User: Here is the target, TnpV protein from Bacillota: MKRKTKKINNHYVVDEIINHDENGYSGEAIELLAKFENYYEDLVSRQEAIIKEMDKLKAENKTNTVKFKQLFANKLNNSANLLILKQFGIH
And the starting minibinder: SSSSSSDDDDDDDDDDDDFWNFLAEEVKKVLSNPLIREAFLKYVGGSGDFSEEEMVKLFVKFIDEVL

Co-folded model of the target and the binder:
Amino acid sequence: MKRKTKKINNHYVVDEIINHDENGYSGEAIELLAKFENYYEDLVSRQEAIIKEMDKLKAENKTNTVKFKQLFANKLNNSANLLILKQFGIH
Amino acid sequence: SSSSSSDDDDDDDDDDDDFWNFLAEEVKKVLSNPLIREAFLKYVGGSGDFSEEEMVKLFVKFIDEVL
Repeated sequence: MKRKTKKINNHYVVDEIINHDENGYSGEAIELLAKFENYYEDLVSRQEAIIKEMDKLKAENKTNTVKFKQLFANKLNNSANLLILKQFGIH
Repeated sequence: SSSSSSDDDDDDDDDDDDFWNFLAEEVKKVLSNPLIREAFLKYVGGSGDFSEEEMVKLFVKFIDEVL
């Protein structure tokens, strides 16, 4: 992945062309930012879905099932990814 | 039913211990990554003086409480 930003005077800047039109700003750096945002939102959405399904199984008293154990393992892995992002200030 | 095969001596009680062992192993794998471990210790505000079992329990609690 090619870096799209560099640090100048305590601020990050994009040293590639950013276009502006009636829909907003666009460019390769904007596309990359959107990919990171989509990844983060996917992690958050998955976490919410896992918790919702686990809560449903808890209410049905089905916490001692393969399904629940698999959901919990998936929650752990997804949470580890979120924790790494949080260490970089992404939350 | 007098002929229930689902309740023969293999009750869910042993599954609870097996689930904890499974969960602990998964957490240990996750926490073996130093980036994850450092991020977690920073989150809980500790100095890193937790035992491995304490780290596992805290991580599970963090996952349940953060979300």
Where do they meet?

Expert: The binder's three helices lie along a helical stretch of the target, where hydrophobic F72, L76, L83 and I84 sit among polar K69, K75, S79 and Q87. All structures and binding effects here are computed predictions, not measurements.

User: The first mutant combines D16E, F19Q, L23F and F59Y. Loop residue D16 grazes target N64. In helix 1, F19 meets target K69 and L23 meets target F72 and L76, while F59 in helix 3 also rests on L76. Would this improve on the start?

Expert: No, it is predicted to be a lateral change, so the start remains the running best. E16 has no stable contact, Q19 hydrogen-bonds to the backbone of target T63, F23 covers target F68, K69 and F72, and Y59 stays on target L76. Gains and losses may cancel.

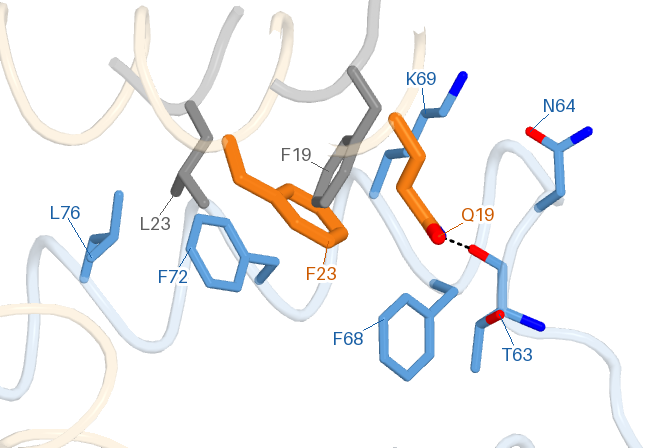
L23F and F19Q near target T63, F68, K69, F72 and L76, with old side chains gray, new ones orange and target residues blue. These views use one predicted model apiece and draw its polar contacts as dashes; only those that persist from model to model count as bonds in the text.

User: F62, in helix 3, leans on target L83. Is F62L positive, negative or null for affinity?

Expert: Positive in the prediction, and it joins the running best. L62 still meets target L83, though binder I63 loses its backbone hydrogen bond to target K75 and its contact with L76. The smaller leucine may let the helix settle differently.

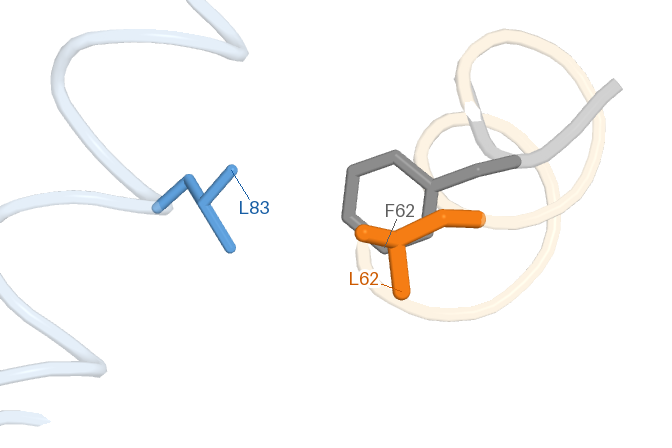
F62L beside target L83.

User: Neighboring I63 now rests on target S79. Will I63L let the binder engage more strongly?

Expert: No, less strongly, as modelled. No reliable bound arrangement emerges, so I can only infer that isoleucine's branching near the backbone fits better here.

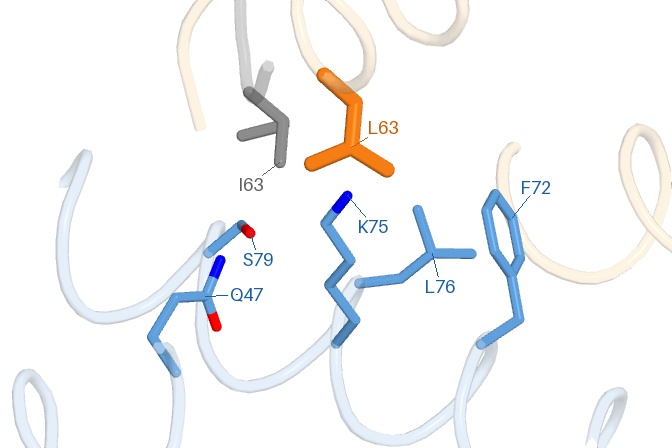
I63L among target K75, L76 and S79.

User: F19 now touches target F72, and I36 in helix 2 touches target A80 and I84. Is the binder worse after F19S with I36L?

Expert: Yes, it is expected to bind worse. Its placement is uncertain, and either the lost ring or the reshaped aliphatic side chain could be responsible.

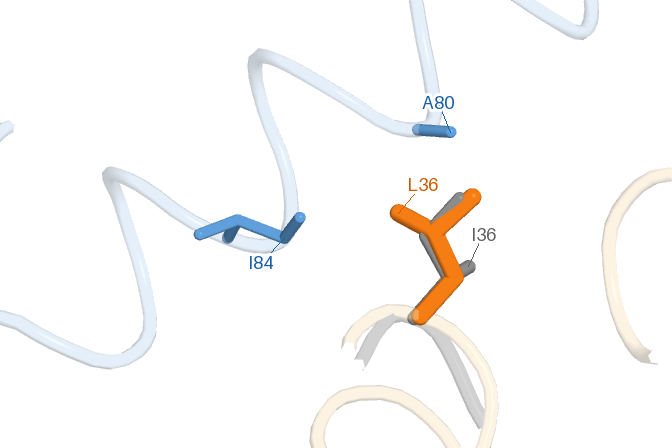
I36L beside target A80 and I84.

User: V30, in helix 1, skims target N77 and A80, close to where I36 sits. How does V30M with I36G change binding?

Expert: It sharply erodes predicted binding, leaving no trustworthy complex. Glycine removes a packing side chain and can loosen a helix, while methionine might crowd the site, but their effects can't be separated.

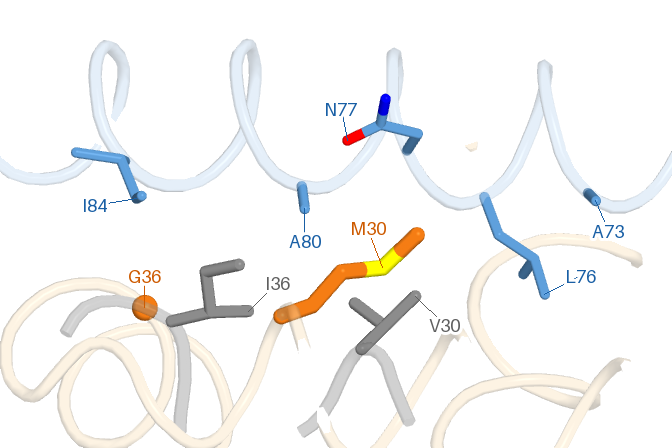
V30M and I36G near target N77, A80 and I84.

User: Take F19V, L23I, V30L and I36E together. F19 and L23 share target F72, while V30 and I36 flank target A80. Would swapping the running best for this mutant help?

Expert: No, the prediction is a large setback, with no clear docking position. A glutamate facing nonpolar target A80 and I84 could be costly, though any of the four substitutions may contribute.

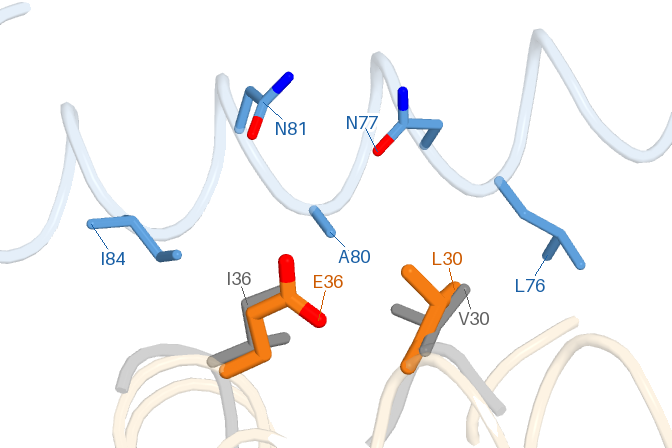
I36E and V30L near target L76, N77, A80 and I84.

User: F22, in helix 1, lies against target K69. How would you rate F22L for affinity?

Expert: Negative, by the prediction. The new contacts are unresolved, but a broad ring may cover lysine's hydrocarbon stem better than leucine does.

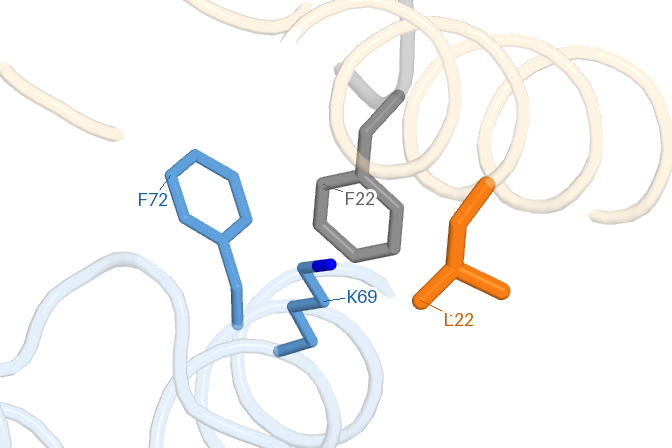
F22L beside target K69 and F72.

User: K42, in helix 2, contacts target Q87. Will K42L strengthen engagement?

Expert: No, weaker binding is predicted, without a dependable pose. Lysine's reach and charged tip may suit this polar edge better than leucine.

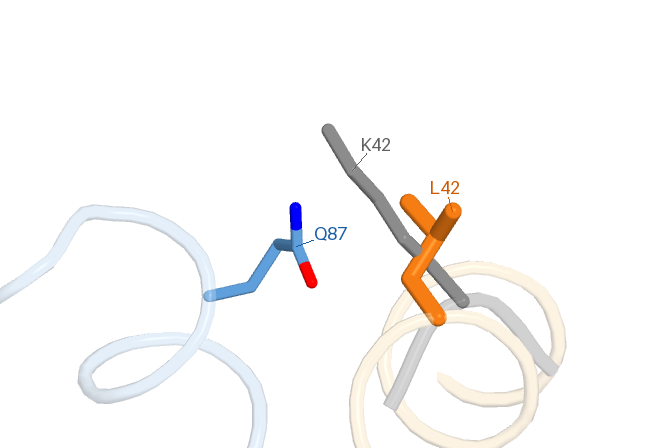
K42L beside target Q87.

User: D64, in helix 3, forms a salt bridge with target K75. Does D64Q make a worse binder?

Expert: Yes, it binds worse in the calculation. The mutant can't be placed with confidence, but neutral glutamine cannot keep the charge pairing, which plausibly explains the loss.

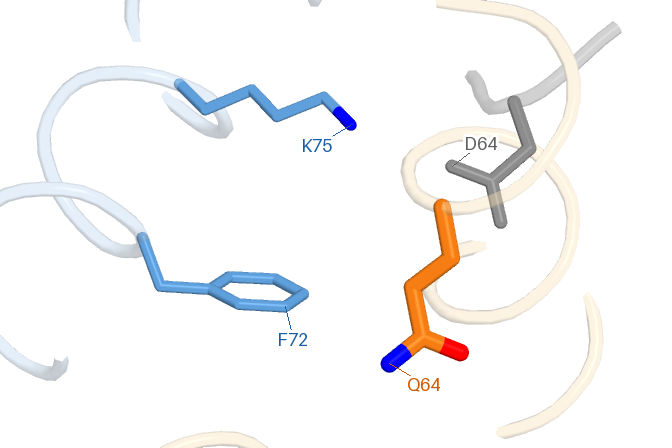
D64Q near target F72 and K75.

User: What does F19A alone do to binding, given that F19 sits on target F72?

Expert: It erodes predicted binding, and the complex is poorly defined. Alanine probably leaves too little side chain to reach the target. A ring may not be essential, since glutamine was tolerated alongside other substitutions.

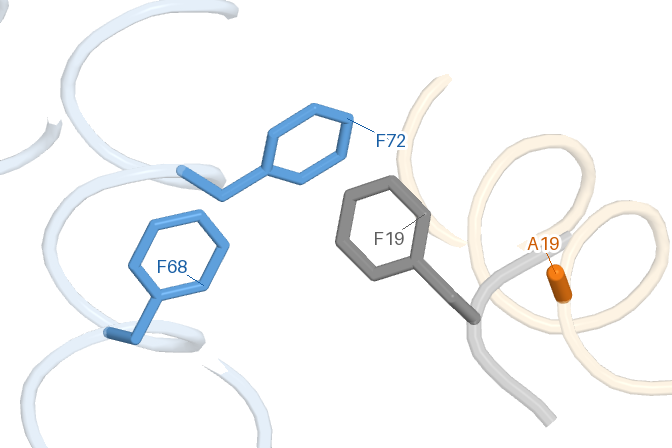
F19A near target F68 and F72.

User: K42 meets target Q87, and terminal L67 brushes target Q47, I51 and L82. Would K42T with L67I be an improvement?

Expert: No, a predicted setback, with no settled binding mode. That fits a preference for lysine at 42, but L67I may share the blame.

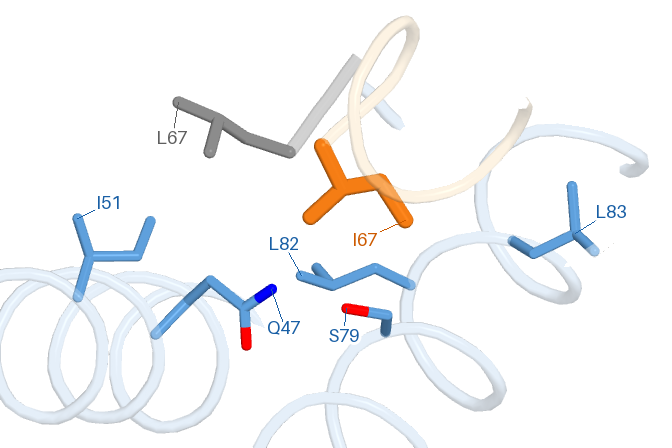
L67I near target Q47, I51 and L82.

User: V27, in helix 1, presses against target L76. Is V27K positive, negative or null?

Expert: Strongly negative for predicted affinity. There is no reliable structure to inspect, but burying a long, charged side chain against leucine is a likely cause.

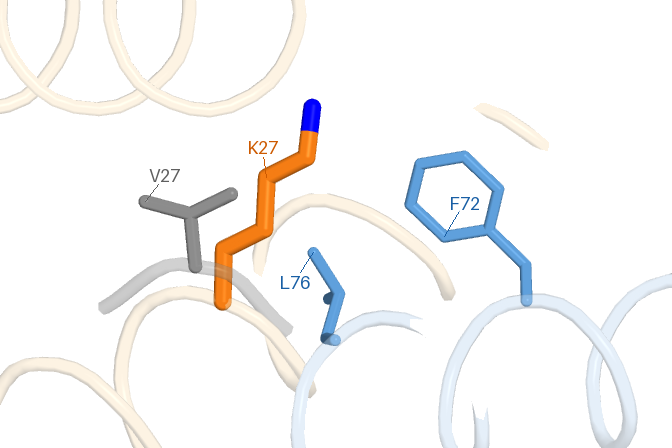
V27K beside target F72 and L76.

User: Will I36T, at the position spanning target A80 and I84, make the binder hold more strongly?

Expert: No, about as strongly in the model, so it isn't carried forward. T36 keeps target A80 but loses I84, while binder L67 gains target L83. Threonine branches like isoleucine, which may preserve enough of the fit.

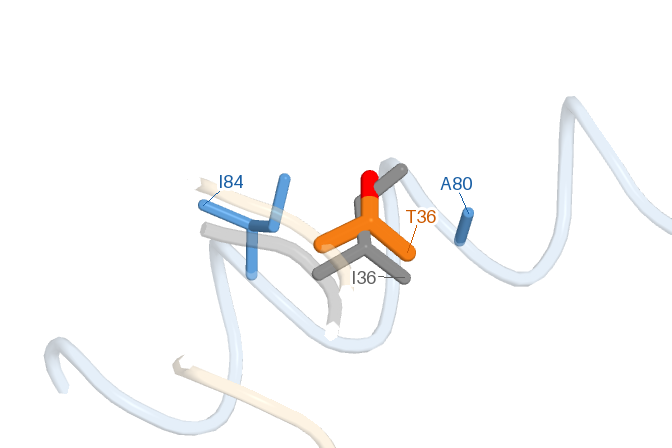
I36T beside target A80 and I84.

User: Consider E26F, I36W, L62W and D64Q. On the target, helix 1's E26 touches A73, I36 touches A80 and I84, L62 touches L83, and D64 pairs with K75. Is this mutant worse than the running best?

Expert: Yes, it is predicted to bind far worse, with no convincing pose. Three bulky rings may overfill the interface, and D64Q was already unfavorable alone.

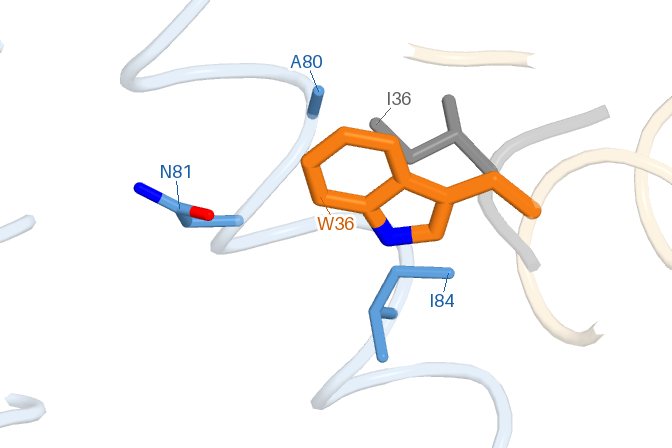
I36W near target A80, N81 and I84.

User: A39, in helix 2, sits against target L83 and Q87. How does A39L change binding?

Expert: It boosts predicted binding and enters the running best. L39 rests on target Q87, while binder F59, V66 and L67 all gain contact with target L83. The larger side chain may encourage closer packing around that leucine.

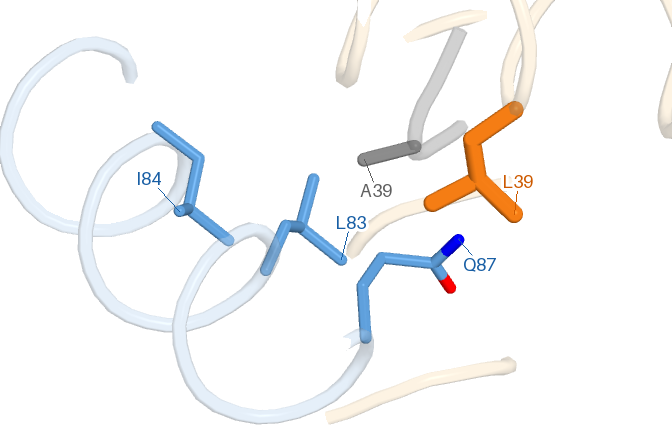
A39L near target L83, I84 and Q87.

User: L35, in helix 2, touches target F88, while E53, in helix 3, has no lasting target contact. Would adopting L35I with E53K improve the binder?

Expert: Yes, an improvement is predicted, and both are kept. I35 reaches target Q87 as well as F88, and K53 still has no steady partner. The wider packing may help, but so might the charge reversal.

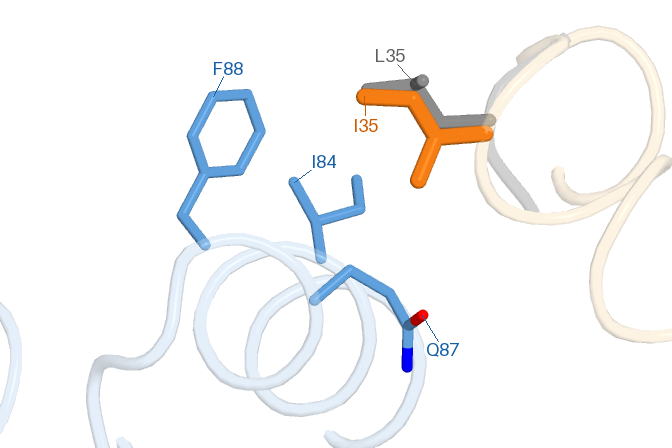
L35I near target I84, Q87 and F88.

User: Loop residues D11 and D15 make no stable target contact. V66, ending helix 3, touches target L83 and K86, with a backbone hydrogen bond to the latter, and L67 lies on target S79, L82 and L83. How do D11M, D15M, V66N and L67Q rate together?

Expert: Positive for predicted affinity, so all four carry forward. M11 settles on target F72 and M15 grazes target T63. N66 keeps the hydrogen bond and target L83, while Q67 only skims target Q47 and S79. Binder D10 gains target F72 and salt bridges to K58 and K75, though binder V30 loses target A80 and F59 loses target L83. Recruiting the acidic loop may outweigh the lost packing, but no single substitution can be credited.

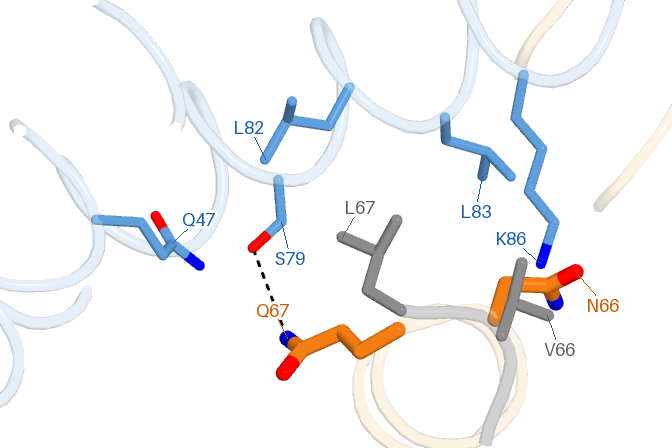
L67Q and V66N near target Q47, S79, L82, L83 and K86.

User: E26 rests on target A73, and Q67 lightly touches target Q47 and S79. Will E26G with Q67D engage the target more strongly?

Expert: No, less strongly in the prediction, so neither is kept. Both positions lose their contacts, and binder D10 loses its salt bridge to target K75, although V30 regains target A80. Glycine may weaken helix 1, but the added terminal charge could also matter.

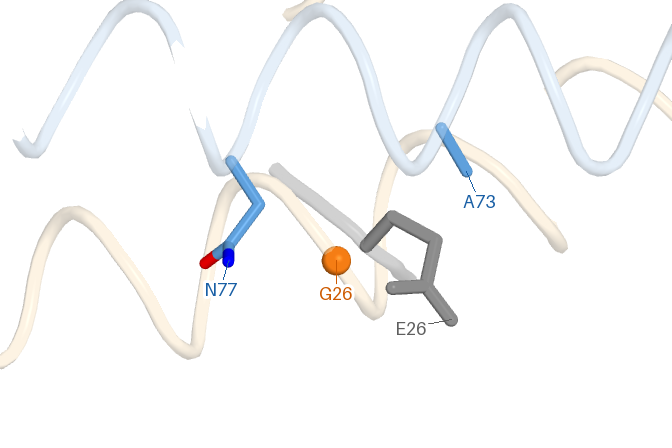
E26G near target A73 and N77.

User: Which design comes out best overall?

Expert: The one carrying D11M, D15M, L35I, A39L, E53K, F62L, V66N and L67Q, which is predicted to bind far better than the start, with a confidently modelled interface.
Its sequence is: SSSSSSDDDDMDDDMDDDFWNFLAEEVKKVLSNPIIRELFLKYVGGSGDFSEKEMVKLFVKLIDENQ

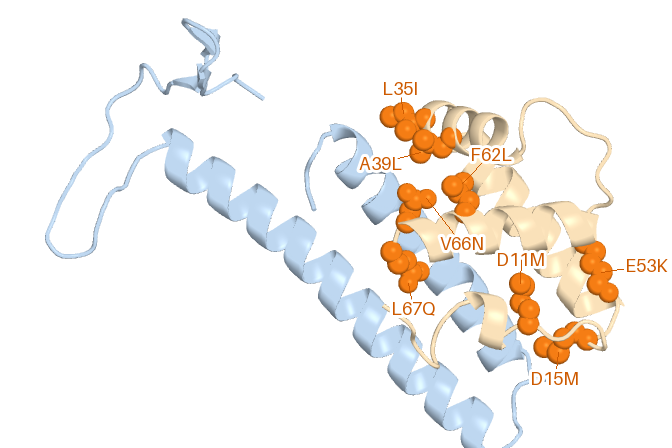
The final complex, with the target pale blue, the binder pale orange and side chains that differ from the start as orange spheres.

User: What does this target want from a binder?

Expert: The predictions favor well-fitted hydrophobic packing along the target helix, with polar groups at its edges. Around target K69, F72 and A73, they favor rings at binder 19 and 22, supported by L23, E26 and V60. Around target A80 to F88, they favor medium aliphatic side chains, as in binder I35, I36 and L39, with threonine tolerated at 36. Helix 3 does better with leucine than phenylalanine at 62, and with isoleucine than leucine at 63, opposite target S79.

Target K58 and K75 appear to welcome acidic partners, supplied in the final model by binder D7 and D10, with M11 nearby on target F72. Binder D64 and K42 also look worth keeping, although neither is among the final contacts.

The predictions argue against lysine at 27 and against trimming 19 to alanine or 22 to leucine. Glycine, glutamate and tryptophan at 36 also look risky, though each appears only alongside other substitutions.